The target was an F-box associated domain-containing protein from Brassica.

Target sequence: MGEIICNPCTGKTISLPKLVKTTPAARRRRLADRFFGYDPVNNQYKVLCITQYLAQHATPNHYQIFTLGAKPKRWRFIDCDIPHTHLSDGLCIDGFVYYIARTDARMMCLMMRFDLNSEKFNI

Starting binder sequence: DEYDEEILEIFERIREKLKEYIKGGNSDIDPEEFINFVEREFLKKIKKSDSKEEKLKLLEAMVKAIAFIDYFFNGNKDDDKFPFTEENFLEFLK

All structures here were predicted, and each mutation's effect was inferred from the modelled interface rather than measured.

The first round changed the binder's Asp28 to Leu and Asn74 to Glu, and the pair was predicted to be advantageous. Loop position 28 had no persistent target contact in either form. On helix 3, Asn74 had only grazed the target's Arg102, whereas Glu74 packed against it, plausibly helped by its greater reach and opposite charge. The binder's Ala67 also settled against target Cys109, while its Glu39 lost a hydrogen bond to the backbone of target Asp89. Both mutations entered the parent sequence.

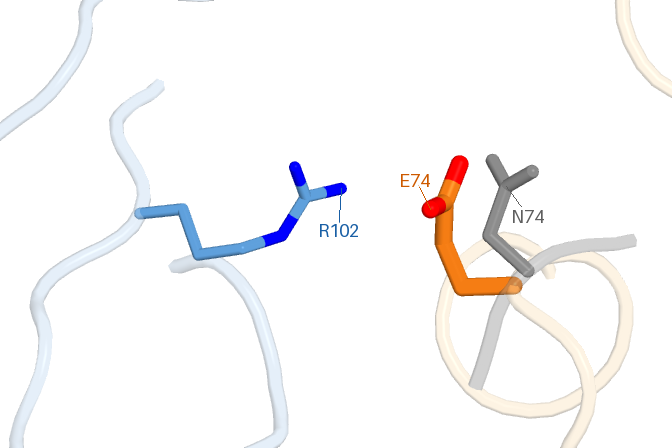
Binder Asn74 to Glu beside target Arg102, with the old side chain in gray, the new one in orange and target residues in blue. The close-ups each come from a single predicted structure, whose polar contacts are dashed; only those that persist from model to model count as bonds in the text.

Round 2 combined Asn26 to Pro, Ala67 to Asn and Phe82 to Ile. Computed binding went down sharply, and the model could no longer place the binder with confidence. In the parent, loop residue Asn26 had no regular contact, Ala67 lay against target Cys109, and Phe82, also in a loop, against target Met108. A larger polar group at 67 may have fitted poorly, or the aromatic ring at 82 may have been missed.

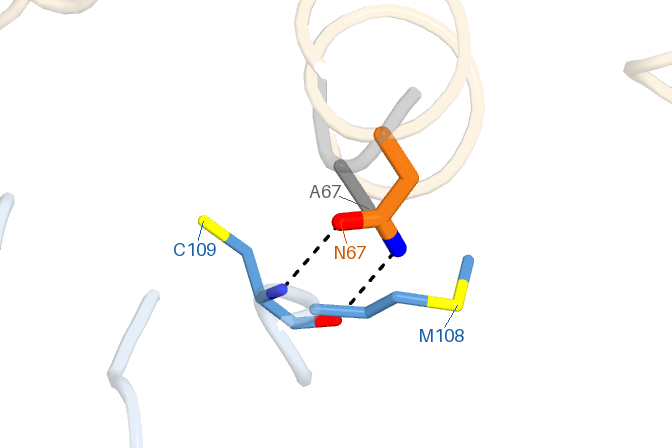
Binder Ala67 to Asn, with target Met108 and Cys109.

Glu32 to Asp and Lys52 to Leu came next, and underperformed badly in silico, leaving no reliable pose. The binder's Glu32, on helix 2, had not engaged the target, but Lys52 on helix 3 had packed against target Asp94 and formed a salt bridge with it. Leucine cannot pair with a carboxylate, making that mutation the likelier culprit.

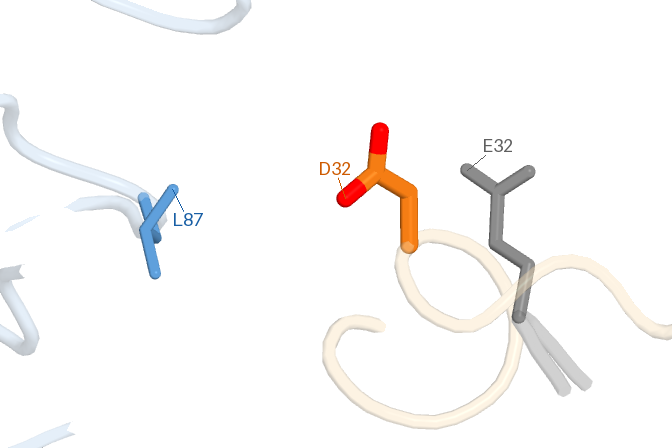
Binder Glu32 to Asp, with target Leu87.

In round 4, Glu39 to Met, Lys55 to Arg and Leu56 to Ile were together predicted to be severely damaging. Glu39 had skimmed the target's Ser88, while Lys55 and Leu56 on helix 3 had rested on the target's strand residues Ile93 and Tyr98, respectively. Both helix 3 mutations preserved chemical character but altered shape, which may matter against a strand surface. With the variant's placement uncertain, I could not separate the three.

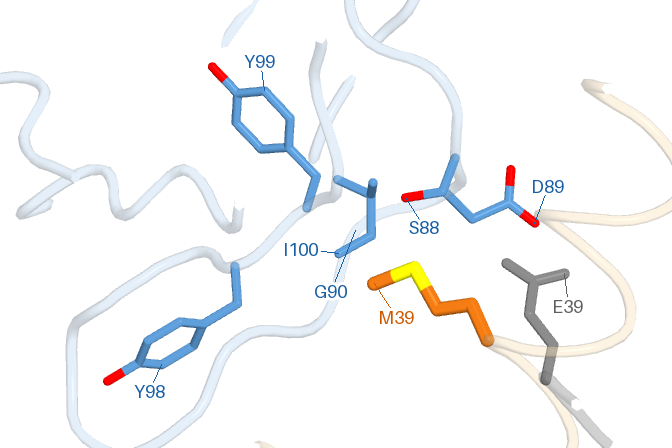
Binder Glu39 to Met, with target Ser88, Asp89, Gly90, Tyr98, Tyr99 and Ile100.

Round 5 changed Glu60 to Lys and Tyr71 to His, both on helix 3. The result was computed to be highly unfavorable, with no trustworthy docking. Glu60 had only brushed the target's Met111, whereas Tyr71 had lain against the target's Met107 and Met108. Methionines pack well on aromatic rings, and the smaller, more polar histidine may have been a poor substitute, though the charge reversal at 60 could also have contributed.

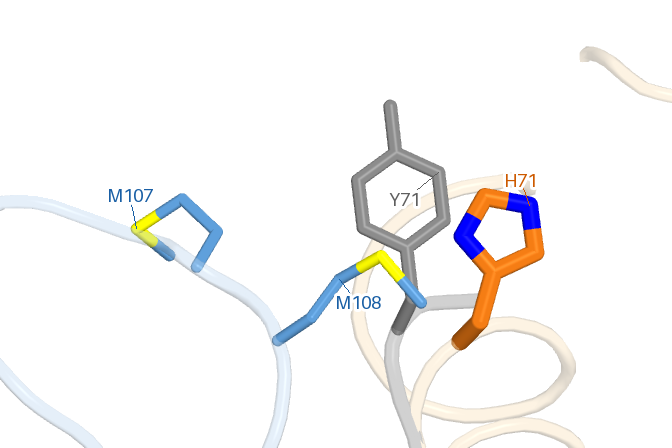
Binder Tyr71 to His, with target Met107 and Met108.

With Glu53 to Lys and Val63 to Asn in round 6, computed binding fell steeply and the pose became uncertain. The binder's Glu53 had made no lasting contact, but Val63, in the middle of helix 3, had nestled among the target's Ile100, Leu110 and Met111. An amide there would probably give up water without finding hydrogen-bond partners.

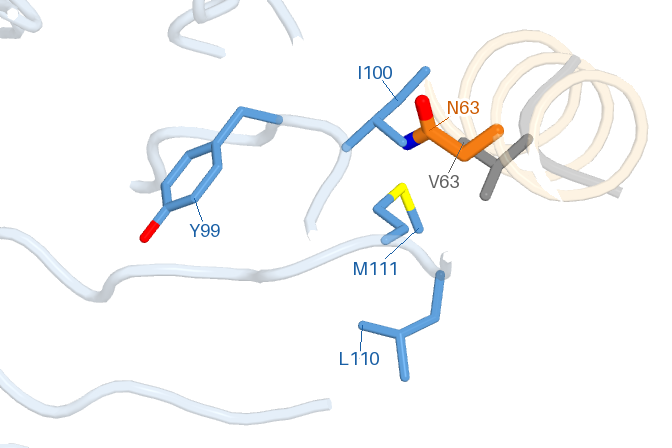
Binder Val63 to Asn, laid onto the parent's pose, with target Tyr99, Ile100, Leu110 and Met111.

Round 7 tried Leu59 to Tyr and Ala67 to Ile, which underperformed the parent by a wide margin in silico. No dependable complex emerged. Leu59 had packed against the target's Leu91, Tyr98 and Met111, and Ala67 against its Cys109. Both replacements added bulk to the contacting face of helix 3, so crowding seemed a reasonable inference, and it would also fit the earlier result with asparagine at 67.

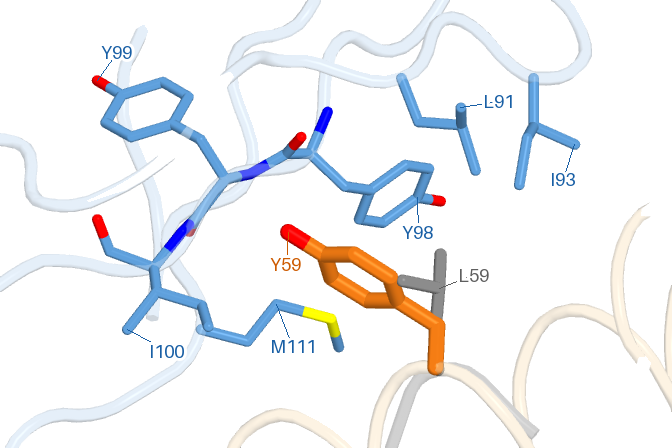
Binder Leu59 to Tyr, laid onto the parent's pose, with target Leu91, Ile93, Tyr98, Tyr99, Ile100 and Met111.

Asp4 to Val and Val63 to Leu, in round 8, were predicted to be very damaging, and the model settled on no convincing arrangement. The binder's Asp4, on helix 1, had no stable contact, which pointed toward position 63. Leucine would have kept that site hydrophobic. Taken with the asparagine variant, this suggested that the patch formed by target Ile100, Leu110 and Met111 selected for valine's compact shape as well as its nonpolar character.

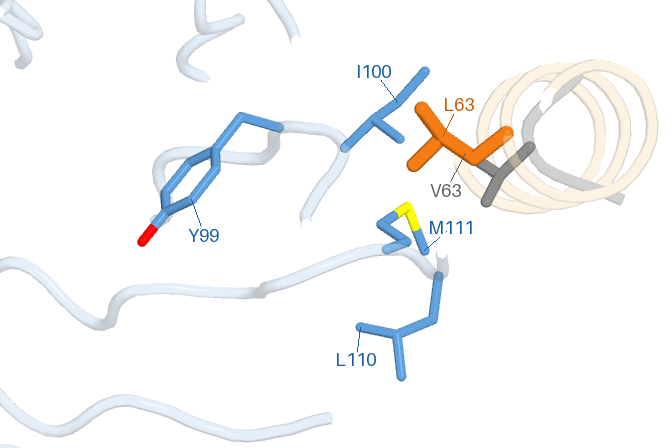
Binder Val63 to Leu, laid onto the parent's pose, with target Tyr99, Ile100, Leu110 and Met111.

Round 9 made three mutations on helix 2: Glu32 to Asn, Asn36 to Lys and Glu39 to Ala. This variant outperformed the parent in silico. Positions 32 and 36, previously unengaged, now both packed on the target's Leu87, and Asn32 hydrogen-bonded to target Arg102. Ala39 only skimmed target Ser88, as the glutamate had, but removed a negative charge from the neighborhood of target Asp89.

The whole pose shifted. The binder's Ile35, Leu43 and Lys52 picked up the target's Cys109, Asp89 and Ile93, respectively, while binder Leu56 left target Tyr98 and binder Val63 left target Ile100 and Leu110. Closer engagement of helix 2 may have outweighed those losses, though no single mutation could be credited. All three were carried forward.

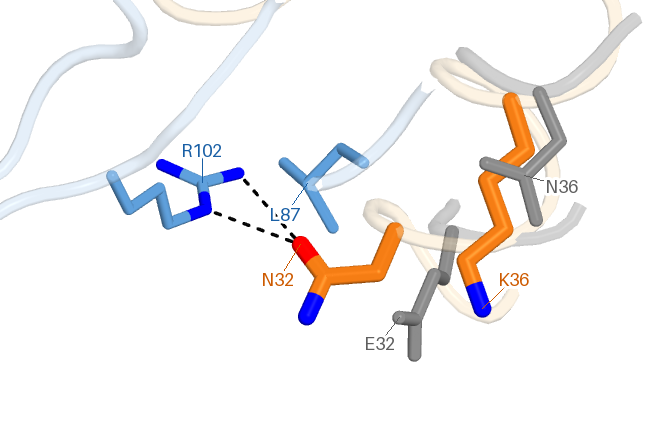
Binder Glu32 to Asn and Asn36 to Lys, with the old binder laid onto the new pose, beside target Leu87 and Arg102.

In round 10, Lys47 to Leu and Asp70 to Phe sent computed binding far down, and the binder's position could not be defined. Lys47, on helix 2, had lightly touched target Asp89, Gly90 and Leu91. Asp70, on helix 3, had formed a salt bridge with target Arg102, packed on target Met108 and hydrogen-bonded to the backbone of target Cys109. Phenylalanine could make neither polar interaction and may have been too bulky, but the loss of a positive charge near target Asp89 could have mattered too.

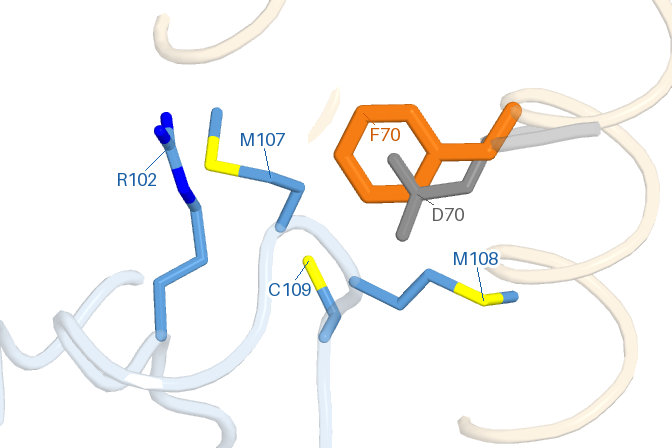
Binder Asp70 to Phe, with target Arg102, Met107, Met108 and Cys109.

Round 11 brought Leu43 to Lys, Lys52 to Leu and Asp70 to Ser, a set computed to be strongly unfavorable. Where Leu43 had simply packed on target Asp89, Lys43 formed a salt bridge with it, hydrogen-bonded to the backbone of target Gly90 and leaned on target Leu91. The binder's Lys47 also gained Leu91, while its Leu59 lost it. Leu52, however, gave up the salt bridge to target Asp94 and hardly reached that residue or Ile93, and Ser70 kept only a faint contact with target Cys109. The gains on helix 2 apparently could not offset loosening both ends of the helix 3 contact.

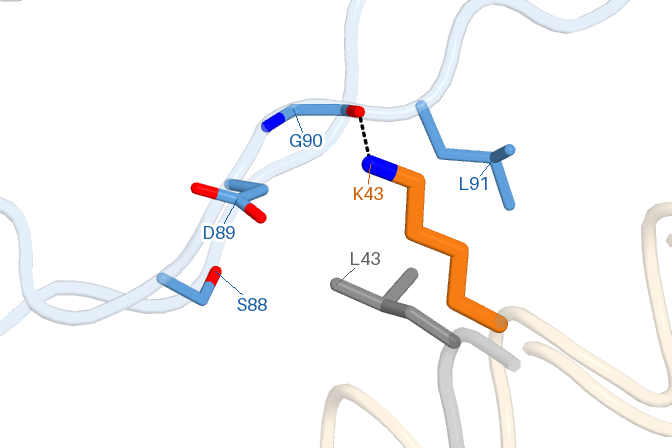
Binder Leu43 to Lys, with target Ser88, Asp89, Gly90 and Leu91.

Asn32 to Lys, Leu43 to Pro and Met62 to Tyr followed in round 12, and underperformed drastically in silico, without a credible pose. Each had a possible liability. Lysine put a positive charge where Asn32 had bonded to target Arg102, proline could have disrupted helix 2 where Leu43 met target Asp89, and tyrosine set a rigid ring where the flexible Met62 had packed on target Ile100.

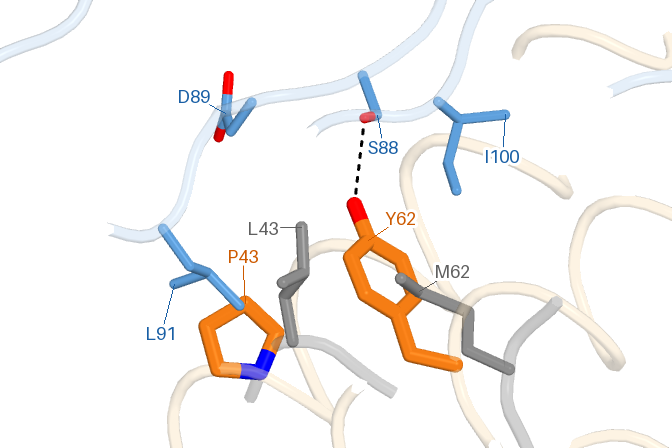
Binder Met62 to Tyr and Leu43 to Pro, with target Ser88, Asp89, Leu91 and Ile100.

Round 13 changed Asn32 to Glu, Ile46 to Val and Lys52 to Arg, and computed binding went down. Glu32 stayed on target Leu87 and exchanged the hydrogen bond to target Arg102 for a salt bridge. Val46 still packed on target Leu91, and Arg52 kept the salt bridge to target Asp94 but no longer packed on target Ile93. The binder's Leu59 and Asp70 also lost their packing on target Leu91 and Met108, respectively. Good charge pairing seemingly did not compensate for thinner hydrophobic contact.

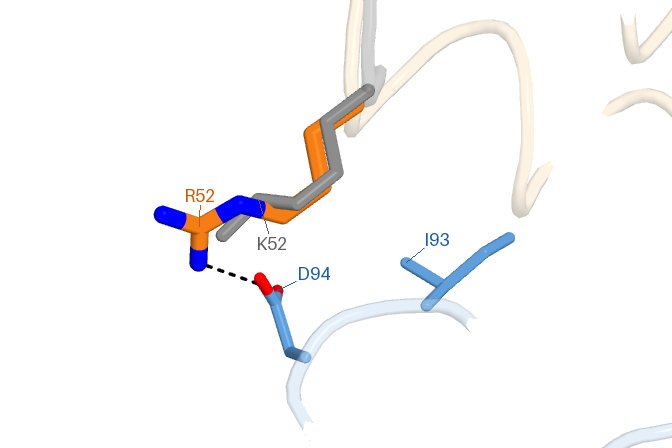
Binder Lys52 to Arg, with target Ile93 and Asp94.

In round 14, Leu43 to Asn and Leu56 to Ile were predicted to be damaging. Leu43 had packed on target Asp89, whereas Asn43 only grazed it and target Leu91. Leu56 had rested on target Ile93, but Ile56 made no consistent contact, perhaps because it branches closer to the backbone. Both positions thus drew away from the target.

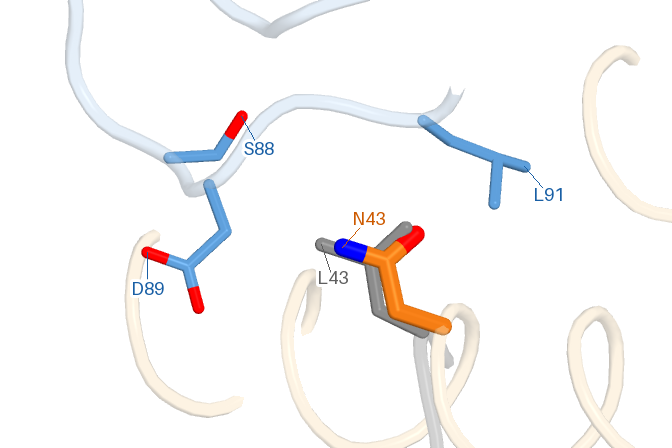
Binder Leu43 to Asn, with target Ser88, Asp89 and Leu91.

Round 15 combined Ile7 to Met, Pro31 to Ile and Asp70 to Leu. These were predicted to be tolerated, performing about level with the parent, which was retained. Position 7 on helix 1 remained out of contact, and Ile31 on helix 2 just reached target Arg102, which the proline had not. Leu70 packed on target Cys109 in place of the aspartate's salt bridge, backbone hydrogen bond and contact with target Met108. The salt bridge was therefore dispensable in this setting, possibly because nonpolar packing made up for it.

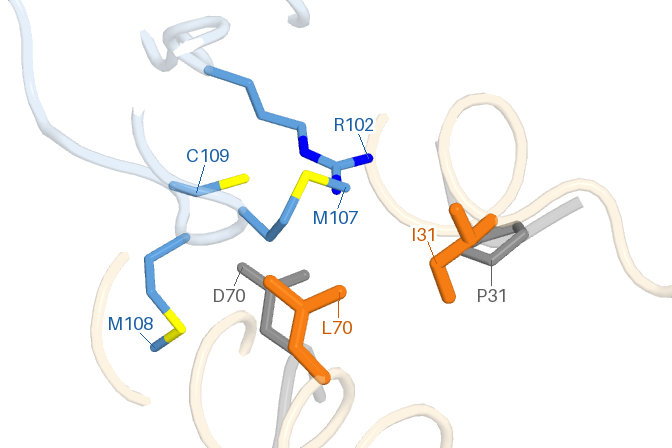
Binder Asp70 to Leu and Pro31 to Ile, with target Arg102, Met107, Met108 and Cys109.

Leu56 to Tyr and Ile66 to Ala, in round 16, were computed to be favorable. Leu56 had packed only on target Ile93, while Tyr56 spanned both Ile93 and Tyr98. Ala66 gave up the isoleucine's contact with target Ile100 but kept target Cys109, and the binder's Val63 regained target Leu110. The ring may have covered the strand surface better, and less bulk at 66 may have let helix 3 seat more closely. Both mutations joined the parent sequence.

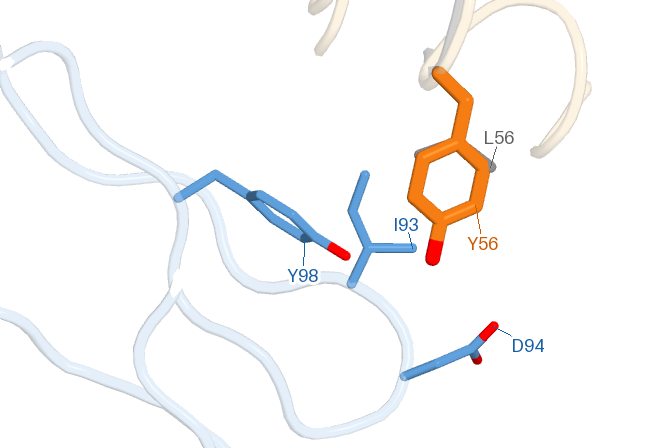
Binder Leu56 to Tyr, with target Ile93, Asp94 and Tyr98.

Round 17 tested Ile46 to Tyr, Tyr56 to Phe and Asp70 to Ser, and the variant underperformed in silico. Tyr46 still packed on target Leu91, and Phe56 on target Ile93 and Tyr98, so the contacts said little about those two mutations. Ser70 hydrogen-bonded to target Arg102 but lost the salt bridge and the hold on target Met108 and Cys109, and the binder's Lys55 slipped off target Ile93. Serine may have been too short to supply either aspartate's polar network or leucine's packing.

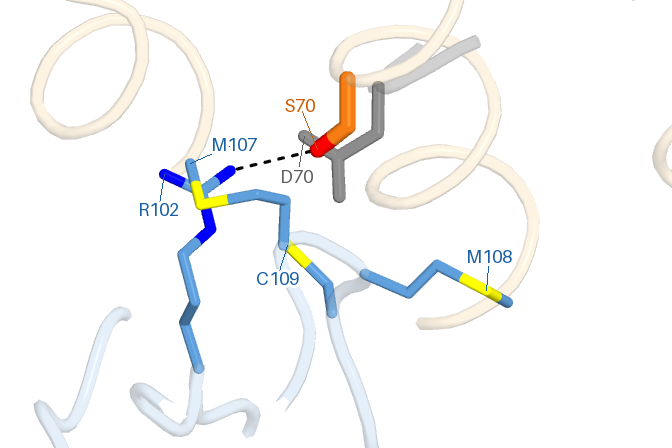
Binder Asp70 to Ser, with target Arg102, Met107, Met108 and Cys109.

The best design was that of round 16, which far outperformed the start in silico and had a confidently predicted interface. It carried Asp28 to Leu, Glu32 to Asn, Asn36 to Lys, Glu39 to Ala, Leu56 to Tyr, Ile66 to Ala and Asn74 to Glu.

Final binder sequence: DEYDEEILEIFERIREKLKEYIKGGNSLIDPNEFIKFVAREFLKKIKKSDSKEEKYKLLEAMVKAAAFIDYFFEGNKDDDKFPFTEENFLEFLK

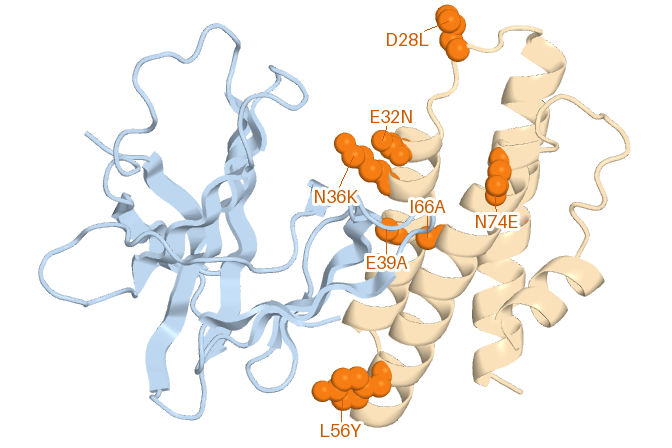
The final complex, with the target in pale blue, the binder in pale orange and side chains that differ from the start as orange spheres.

Mutations always came in groups, so the preferences at individual positions remained inferences. The predictions favored a well-fitted hydrophobic face on binder helix 3, laid across the target's Leu91, Ile93, Tyr98, Ile100, Leu110 and Met111. That meant tyrosine at 56, leucine at 59, flexible methionine at 62, compact valine at 63 and small alanines at 66 and 67. At one end they favored Lys52 paired with target Asp94, with Lys55 lying on target Ile93. At the other they favored Asp70 engaging target Arg102 and the Cys109 backbone, although leucine was tolerated there.

On helix 2, the predictions favored Asn32, Ile35 and Lys36 around target Leu87, with Asn32 also bonding to target Arg102. They also favored a small neutral residue at 39 beside target Ser88, Leu43 against target Asp89, and Ile46 and Lys47 on target Leu91. The changes to avoid, on this computed evidence, were extra bulk at 59, 62, 63 or 67, polarity at 63, isoleucine at 56, loss of the positive charge at 52, serine or phenylalanine at 70, and proline in the middle of helix 2.